The target was PRTRC system protein E from Burkholderiales. Its binding site spanned a set of strands and the neighboring helices, with both charged and nonpolar side chains on display.

The target sequence was: MSKITVPMVEVTVRRDANTITPVAVPPYELTMLRQMFGKENVNGDKVVGHIEVDPAGEHERLSAKYGAQKVVKVYGDDGGERLQEMVEKAAVKAKEPTKAEKAAAEKAAKEAEEAARKAAEAAAQ

The starting design, a 66-residue minibinder, was: GMSREEFLRLARELYEEAREEGIHTHELEWIIERAREAEDFEKFREQFIFQLEMWREAVRRARRRR

Here is the predicted structure of the unmutated complex.
């Protein structure tokens, strides 16, 4: 029983006319947000991170987070089998990072390089 | 505005409450780790407060069944 890595996708959710809230969730959870708030009120597709999940455990996590009735309505009354397949399909391919992942890796490398440069400057004083 | 330390304290308390109720905690763990490691906490405060509130409601729902 091993965990897999899935992306965390940032979207904005318009909760009412004056409230727009950013959230980060896995891609298969966007289906739930769209059901709750309406497709036109859930916008974005930027990958902002990754999380390790047990595919068999996501049904229970979502059931606790949103309630069992809503999970059944959105994903089906099959004990989580369809959701588990969606989770497994969301797994990050090791060979081809997304554009957002590539940008994040580049930013992290620049930050590491800047930190090393600052440490070298401090040591030279 | 809420400090990083106050946010982490509240999130860790909710983590322990969720564990007590038998709720999967890996999303809360992800949120806590990001908040702890963020260079600019202010960027993450609003993004994760809503998600923390959803989990607070999840824990409240679980406790009403006890």
């Amino acid at each position: 029983m091993s965990k897999i890595t899935v992306p965390m996708v940032e979207v904005t959710v318009r909760r009412d006319a004056n409230t727009i809230t950013p959230v980060a969730v896995p891609p298969y959870e966007l289906t739930m947000l769209r059901q709750m708030f309406g497709k036109e009120n859930v916008n974005g597709d930027k990958v902002v991170g990754h999380i390790e999940v047990d595919p068999a455990g996501e049904h229970e996590r979502l059931s606790a987070k949103y309630g069992a009735q809503k999970v059944v309505k959105v994903y089906g009354d099959d004990g989580g089998e369809r959701l588990q397949e969606m989770v497994e399909k969301a797994a990050v391919k090791a060979k081809e990072p997304t554009k957002a992942e590539k940008a994040a890796a580049e930013k992290a490398a620049k930050e590491a390089e800047e930190a090393a440069r600052k440490a070298a400057e401090a040591a030279a004083q | 505005g809420m400090s990083r330390e106050e946010f982490l304290r509240l999130a860790r308390e909710l983590y322990e409450e969720a564990r007590e109720e038998g709720i999967h905690t890996h999303e809360l763990e992800w949120i806590i780790e990001r908040a702890r490691e963020a260079e600019d906490f202010e960027k993450f405060r609003e993004q994760f407060i809503f998600q923390l509130e959803m989990w607070r409601e999840a824990v409240r729902r679980a406790r009403r069944r006890r």

All structures and effects on binding described here were computed, and none was measured. Each mutant was made from, and compared with, the current lead, initially the starting design.

The first mutant combined H26Y and F50Y. In the binder's second helix, H26 lay against target I51 and R61 and hydrogen-bonded to target E58 and R61. In its third helix, F50 rested on target R15, T21 and V23. The pair was predicted to diminish binding sharply, and no reliable complex emerged. Tyrosine may have been too long to reproduce histidine's hydrogen bonds, though either mutation could have been responsible.

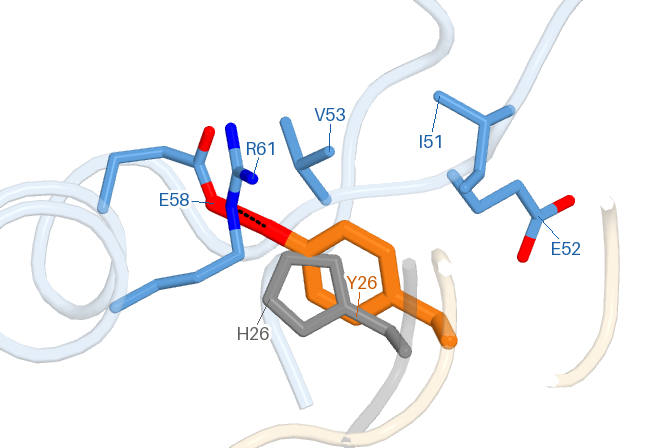
H26Y is shown near target I51, E58 and R61, with the old side chain gray, the new one orange and target residues blue. Here and below, any dashes link polar atoms that lie close in one sampled model; the text counts only contacts that most of the models share.

Next came H24D with H26F. The binder's loop residue H24 touched target E60 and R61, hydrogen-bonding to the glutamate, while H26 bonded to target E58 and R61. Predicted binding fell steeply, leaving the binder's placement uncertain. Aspartate plausibly repelled target E60, and phenylalanine lacked histidine's hydrogen-bonding atoms.

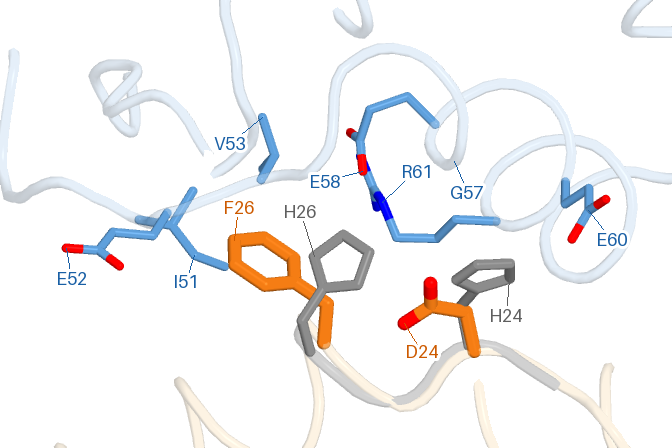
H24D and H26F are overlaid on the earlier pose near target E58, E60 and R61.

H24P changed that same loop contact with target E60 and R61, alongside E39D at a loop position with no lasting target partner. Together they were predicted to boost binding greatly, and this became the current lead. Proline kept both neighbors without the hydrogen bond, and D39 stayed out of contact. A stiffer loop might explain the gain, although neither mutation was tested alone.

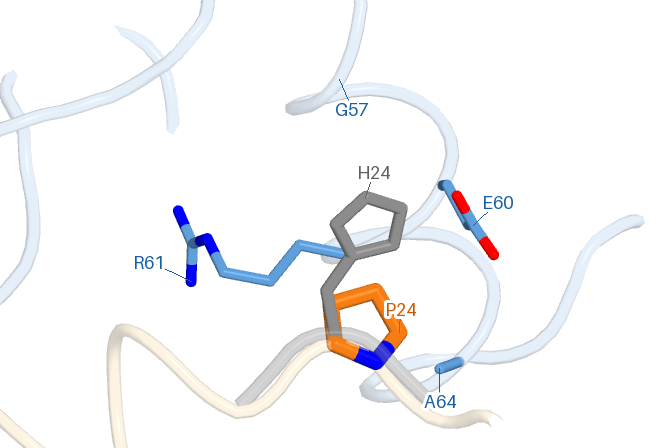
H24P is shown beside target E60, R61 and A64.

Q47L and Q51F replaced two glutamines in the binder's third helix. Q47 had leaned on target P22 and V23, while Q51 touched target V23 and hydrogen-bonded to the backbone of A24. This mutant was predicted to boost binding and took over as the current lead. L47 contacted target E10, P22 and V23, F51 reached target V23, V25 and K65, and binder K43 gained a salt bridge to target E10. Covering the nonpolar strand surface probably outweighed the lost hydrogen bond.

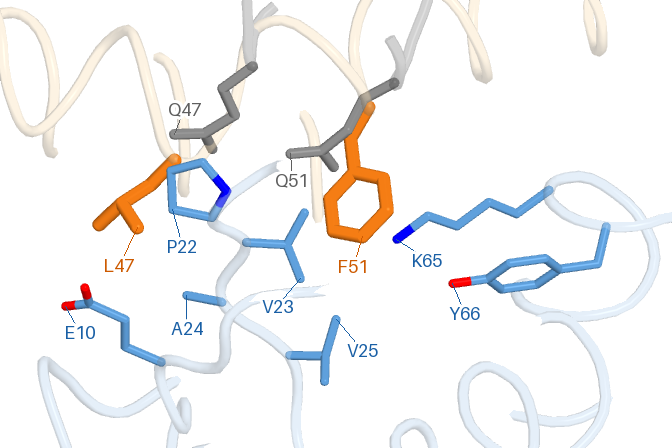
Q47L and Q51F are shown with target E10, P22, V23, V25 and K65.

I23Y was paired with R61Y. The binder's loop residue I23 only grazed target A64, while its own R61, in the third helix, hydrogen-bonded to the target backbone at A64 and K65. The prediction was greatly diminished binding, with no dependable structure. Tyrosine may have been unable to replace arginine as a donor to those backbone oxygens.

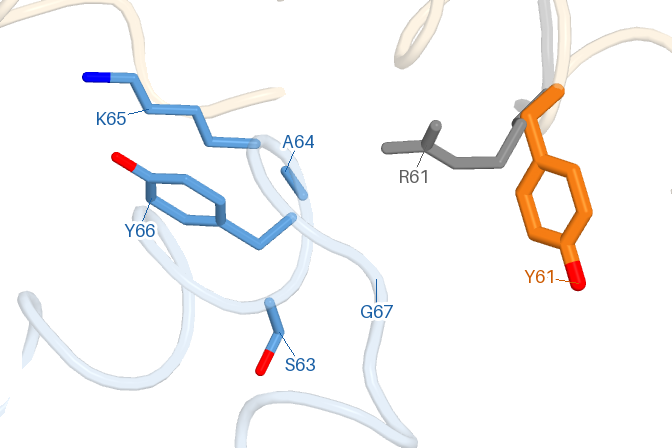
Binder R61Y is overlaid on the earlier pose near target A64, K65 and Y66.

Another mutant carried E27Y and E46P. Binder E27, in the second helix, formed salt bridges with target R61 and K65 despite lying near target E29. Binder E46 just brushed target P22. These mutations were predicted to diminish binding severely, and the complex was poorly defined. Lost charge pairing could account for that, as could a proline distorting the third helix.

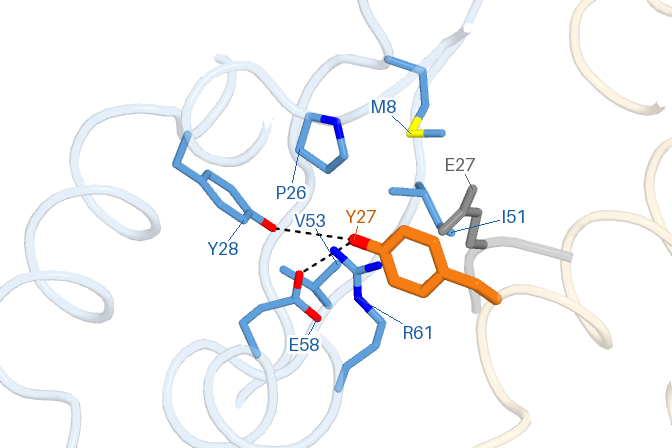
E27Y is shown near target Y28, E58 and R61.

P24Y and R34Y altered the loop proline resting on target E60 and R61 and a second-helix arginine that skimmed target G49 and H50. Modelled binding diminished. Y24 kept the same neighbors and Y34 met target I51, but binder H26 and W30 lost their respective hydrogen bonds to target E58 and the H50 backbone. The new rings may have nudged the second helix out of position.

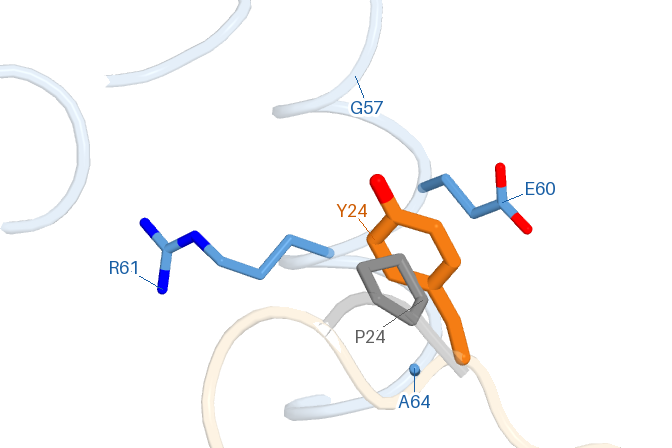
P24Y is shown beside target E60, R61 and A64.

P24V and F51L changed the same proline and the ring lying on target V23, V25 and K65. This pair was predicted to diminish binding. Valine preserved the loop's contacts, but L51 retained only target V23. Leucine probably lacked the ring's reach, and valine may have left the loop more flexible.

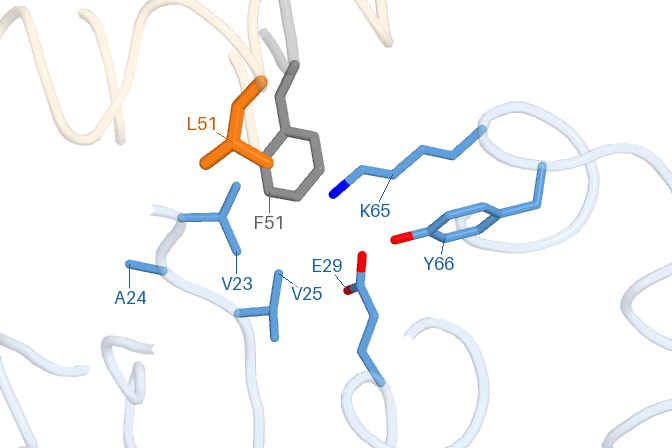
F51L is shown with target V23, V25 and K65.

E27R and R34W replaced the binder's salt-bridge partner for target R61 and K65 and its glancing contact with target G49 and H50. A large loss of binding was predicted, with no trustworthy docking arrangement. Placing a positive charge beside two positive target residues was a likely cause, though tryptophan's bulk could have contributed.

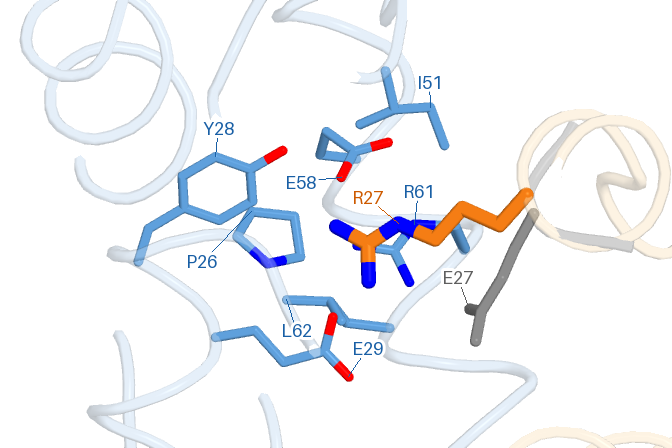
E27R is overlaid on the earlier pose near target E29, E58 and R61.

E27R was also combined with L47F, changing those salt bridges together with the leucine on target E10, P22 and V23. Computed binding again diminished sharply, and the binder could not be placed reliably. The shared charge reversal was the natural suspect, so this said little about phenylalanine at position 47.

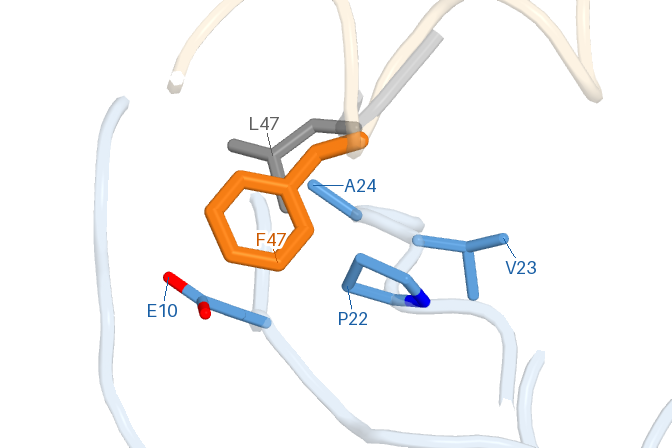
L47F is overlaid on the earlier pose near target E10, P22 and V23.

W30Y came with R61L. Binder W30 sat against target M8, H50 and I51 and hydrogen-bonded to the H50 backbone, while binder R61 bonded to the target backbone at A64 and K65. The mutant was predicted to diminish binding heavily and gave no credible complex. It may have loosened two anchors at once, since tyrosine offers a smaller ring and leucine's side chain cannot hydrogen-bond.

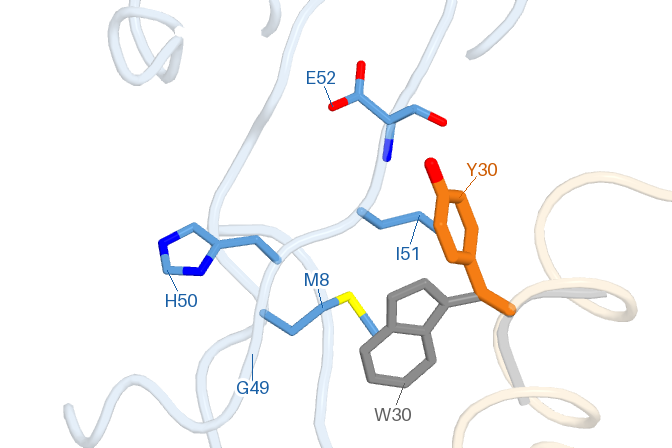
W30Y is overlaid on the earlier pose near target M8, H50 and I51.

M54F was a single mutation in the third helix, where methionine had touched target K65 and Y66. It was predicted to boost binding and joined the current lead. F54 lay against target M36 and Y66, while binder F50 gained target V23 and F37, and binder F51 gained target L33. The ring apparently helped seat a whole aromatic cluster against the target's nonpolar helical surface.

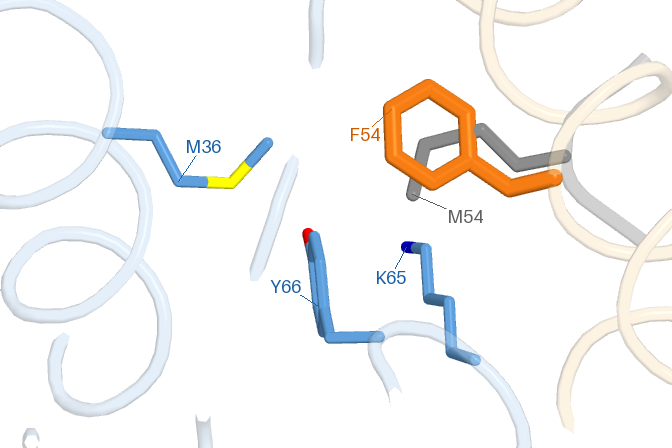
M54F is shown with target M36, K65 and Y66.

F48L changed another third-helix residue, whose ring covered target M8 and A24. That alone was predicted to diminish binding greatly. Leucine made no lasting contact, binder W30 lost its packing against target H50, and binder F51 lost target L33. Being nonpolar was seemingly insufficient without the size to span the gap.

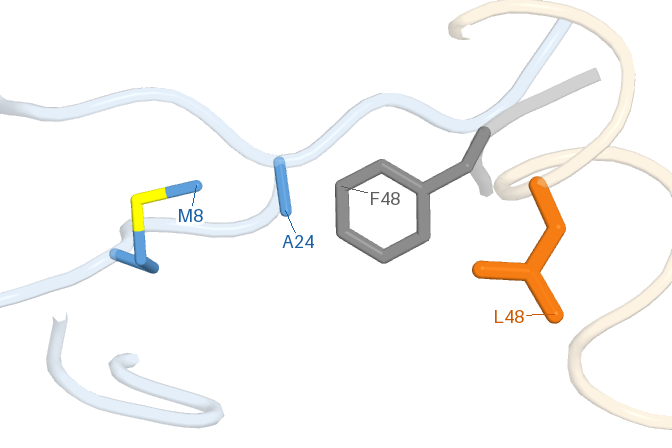
F48L is shown beside target M8 and A24.

F54A replaced the ring contacting target M36 and Y66 with a methyl group. Predicted binding dropped far below that of the current lead. Alanine had no steady partner, and binder F50 and F51 lost target F37 and L33, respectively. Those contacts had arrived with F54, supporting the idea that this ring helped position its neighbors.

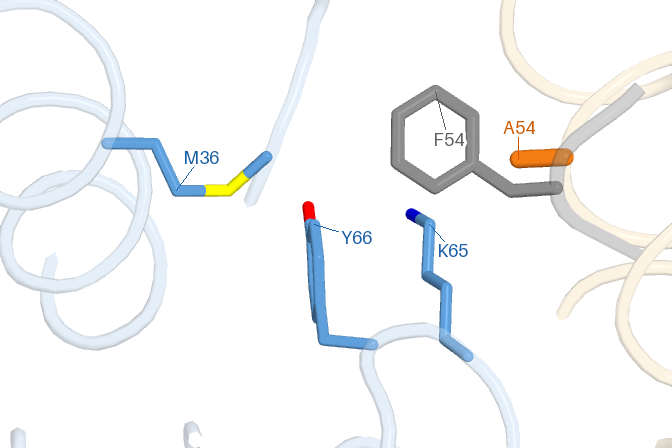
F54A is shown with target M36, K65 and Y66.

P24H and L47Q restored two starting residues, where proline had touched target E60 and R61 and leucine had touched target E10, P22 and V23. The reversal was predicted to diminish binding strongly. Histidine kept the loop's neighbors, and glutamine kept target P22 and V23 while hydrogen-bonding to E10. Such similar contacts did not explain the loss; loop flexibility and the cost of burying an amide might.

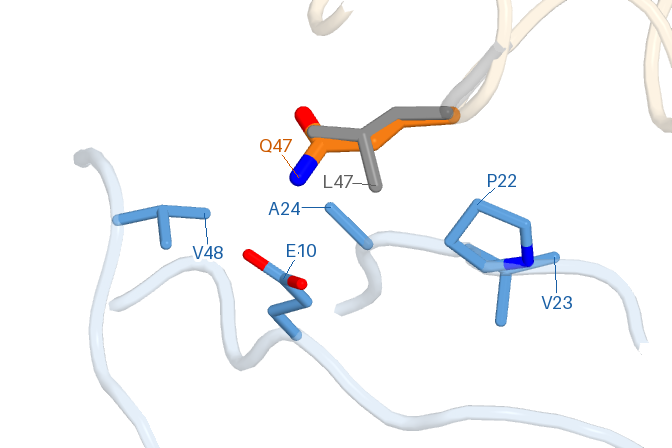
L47Q is shown near target E10, P22 and V23.

G22P altered a loop glycine that made only fleeting contact with target E60. Predicted binding was essentially unchanged, and the current lead was kept. The new proline's contact was just as faint, suggesting that this peripheral position had little to gain from stiffening.

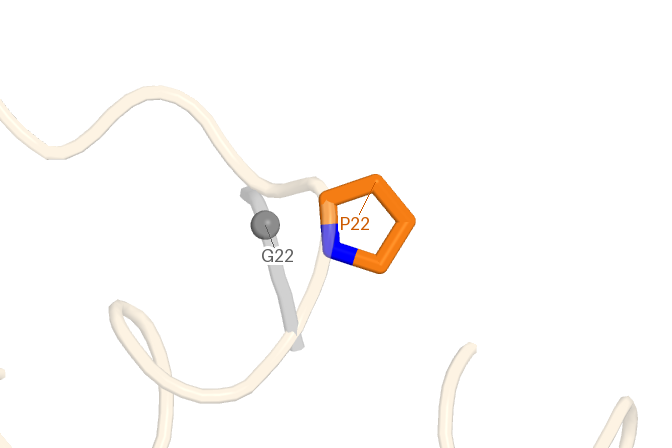
G22P is shown with no target residue close enough to be drawn.

E46L and L47K changed adjacent third-helix residues, the first brushing target P22 and the second resting on target E10, P22 and V23. The combination was predicted to diminish binding. L46 only grazed target T21 and P22. K47 formed a salt bridge with target E10 but lost V23, and binder F48 lost target M8. The added charge pair apparently did not repay the lost nonpolar packing.

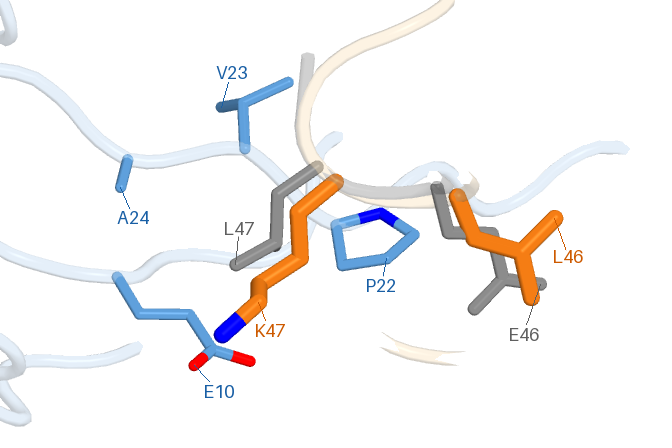
E46L and L47K are shown near target E10, P22 and V23.

The best design overall carried H24P, E39D, Q47L, Q51F and M54F. Together these were predicted to boost binding greatly over the start, with a confidently modelled interface.

Its sequence was: GMSREEFLRLARELYEEAREEGIPTHELEWIIERAREADDFEKFRELFIFFLEFWREAVRRARRRR

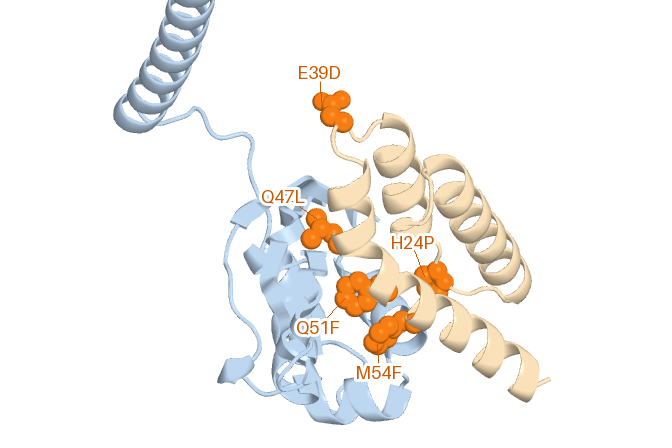
The final complex is shown with the target pale blue, the binder pale orange and side chains that differ from the start as orange spheres.

Against this target, the predictions favored a broad nonpolar face on the binder's third helix. That meant leucine at 47 and phenylalanines at 48, 50, 51 and 54, covering the target's strands and reaching its helical residues L33, M36, F37 and Y66. The evidence was cleanest at binder positions 48 and 54, where single mutations to smaller side chains were very costly.

Around that face, the predictions favored proline at binder position 24, histidine at 26 to hydrogen-bond with target E58, and glutamate at 27 to pair with target R61 and K65. They also favored keeping binder W30 and R61, which bonded to the target's backbone. These preferences came from paired mutations and were less certain individually. The changes to avoid, on the same computed evidence, were shrinking the aromatic anchors, removing or reversing the negative charge at 27, putting proline inside the third helix, and trading nonpolar packing at 47 for a polar contact.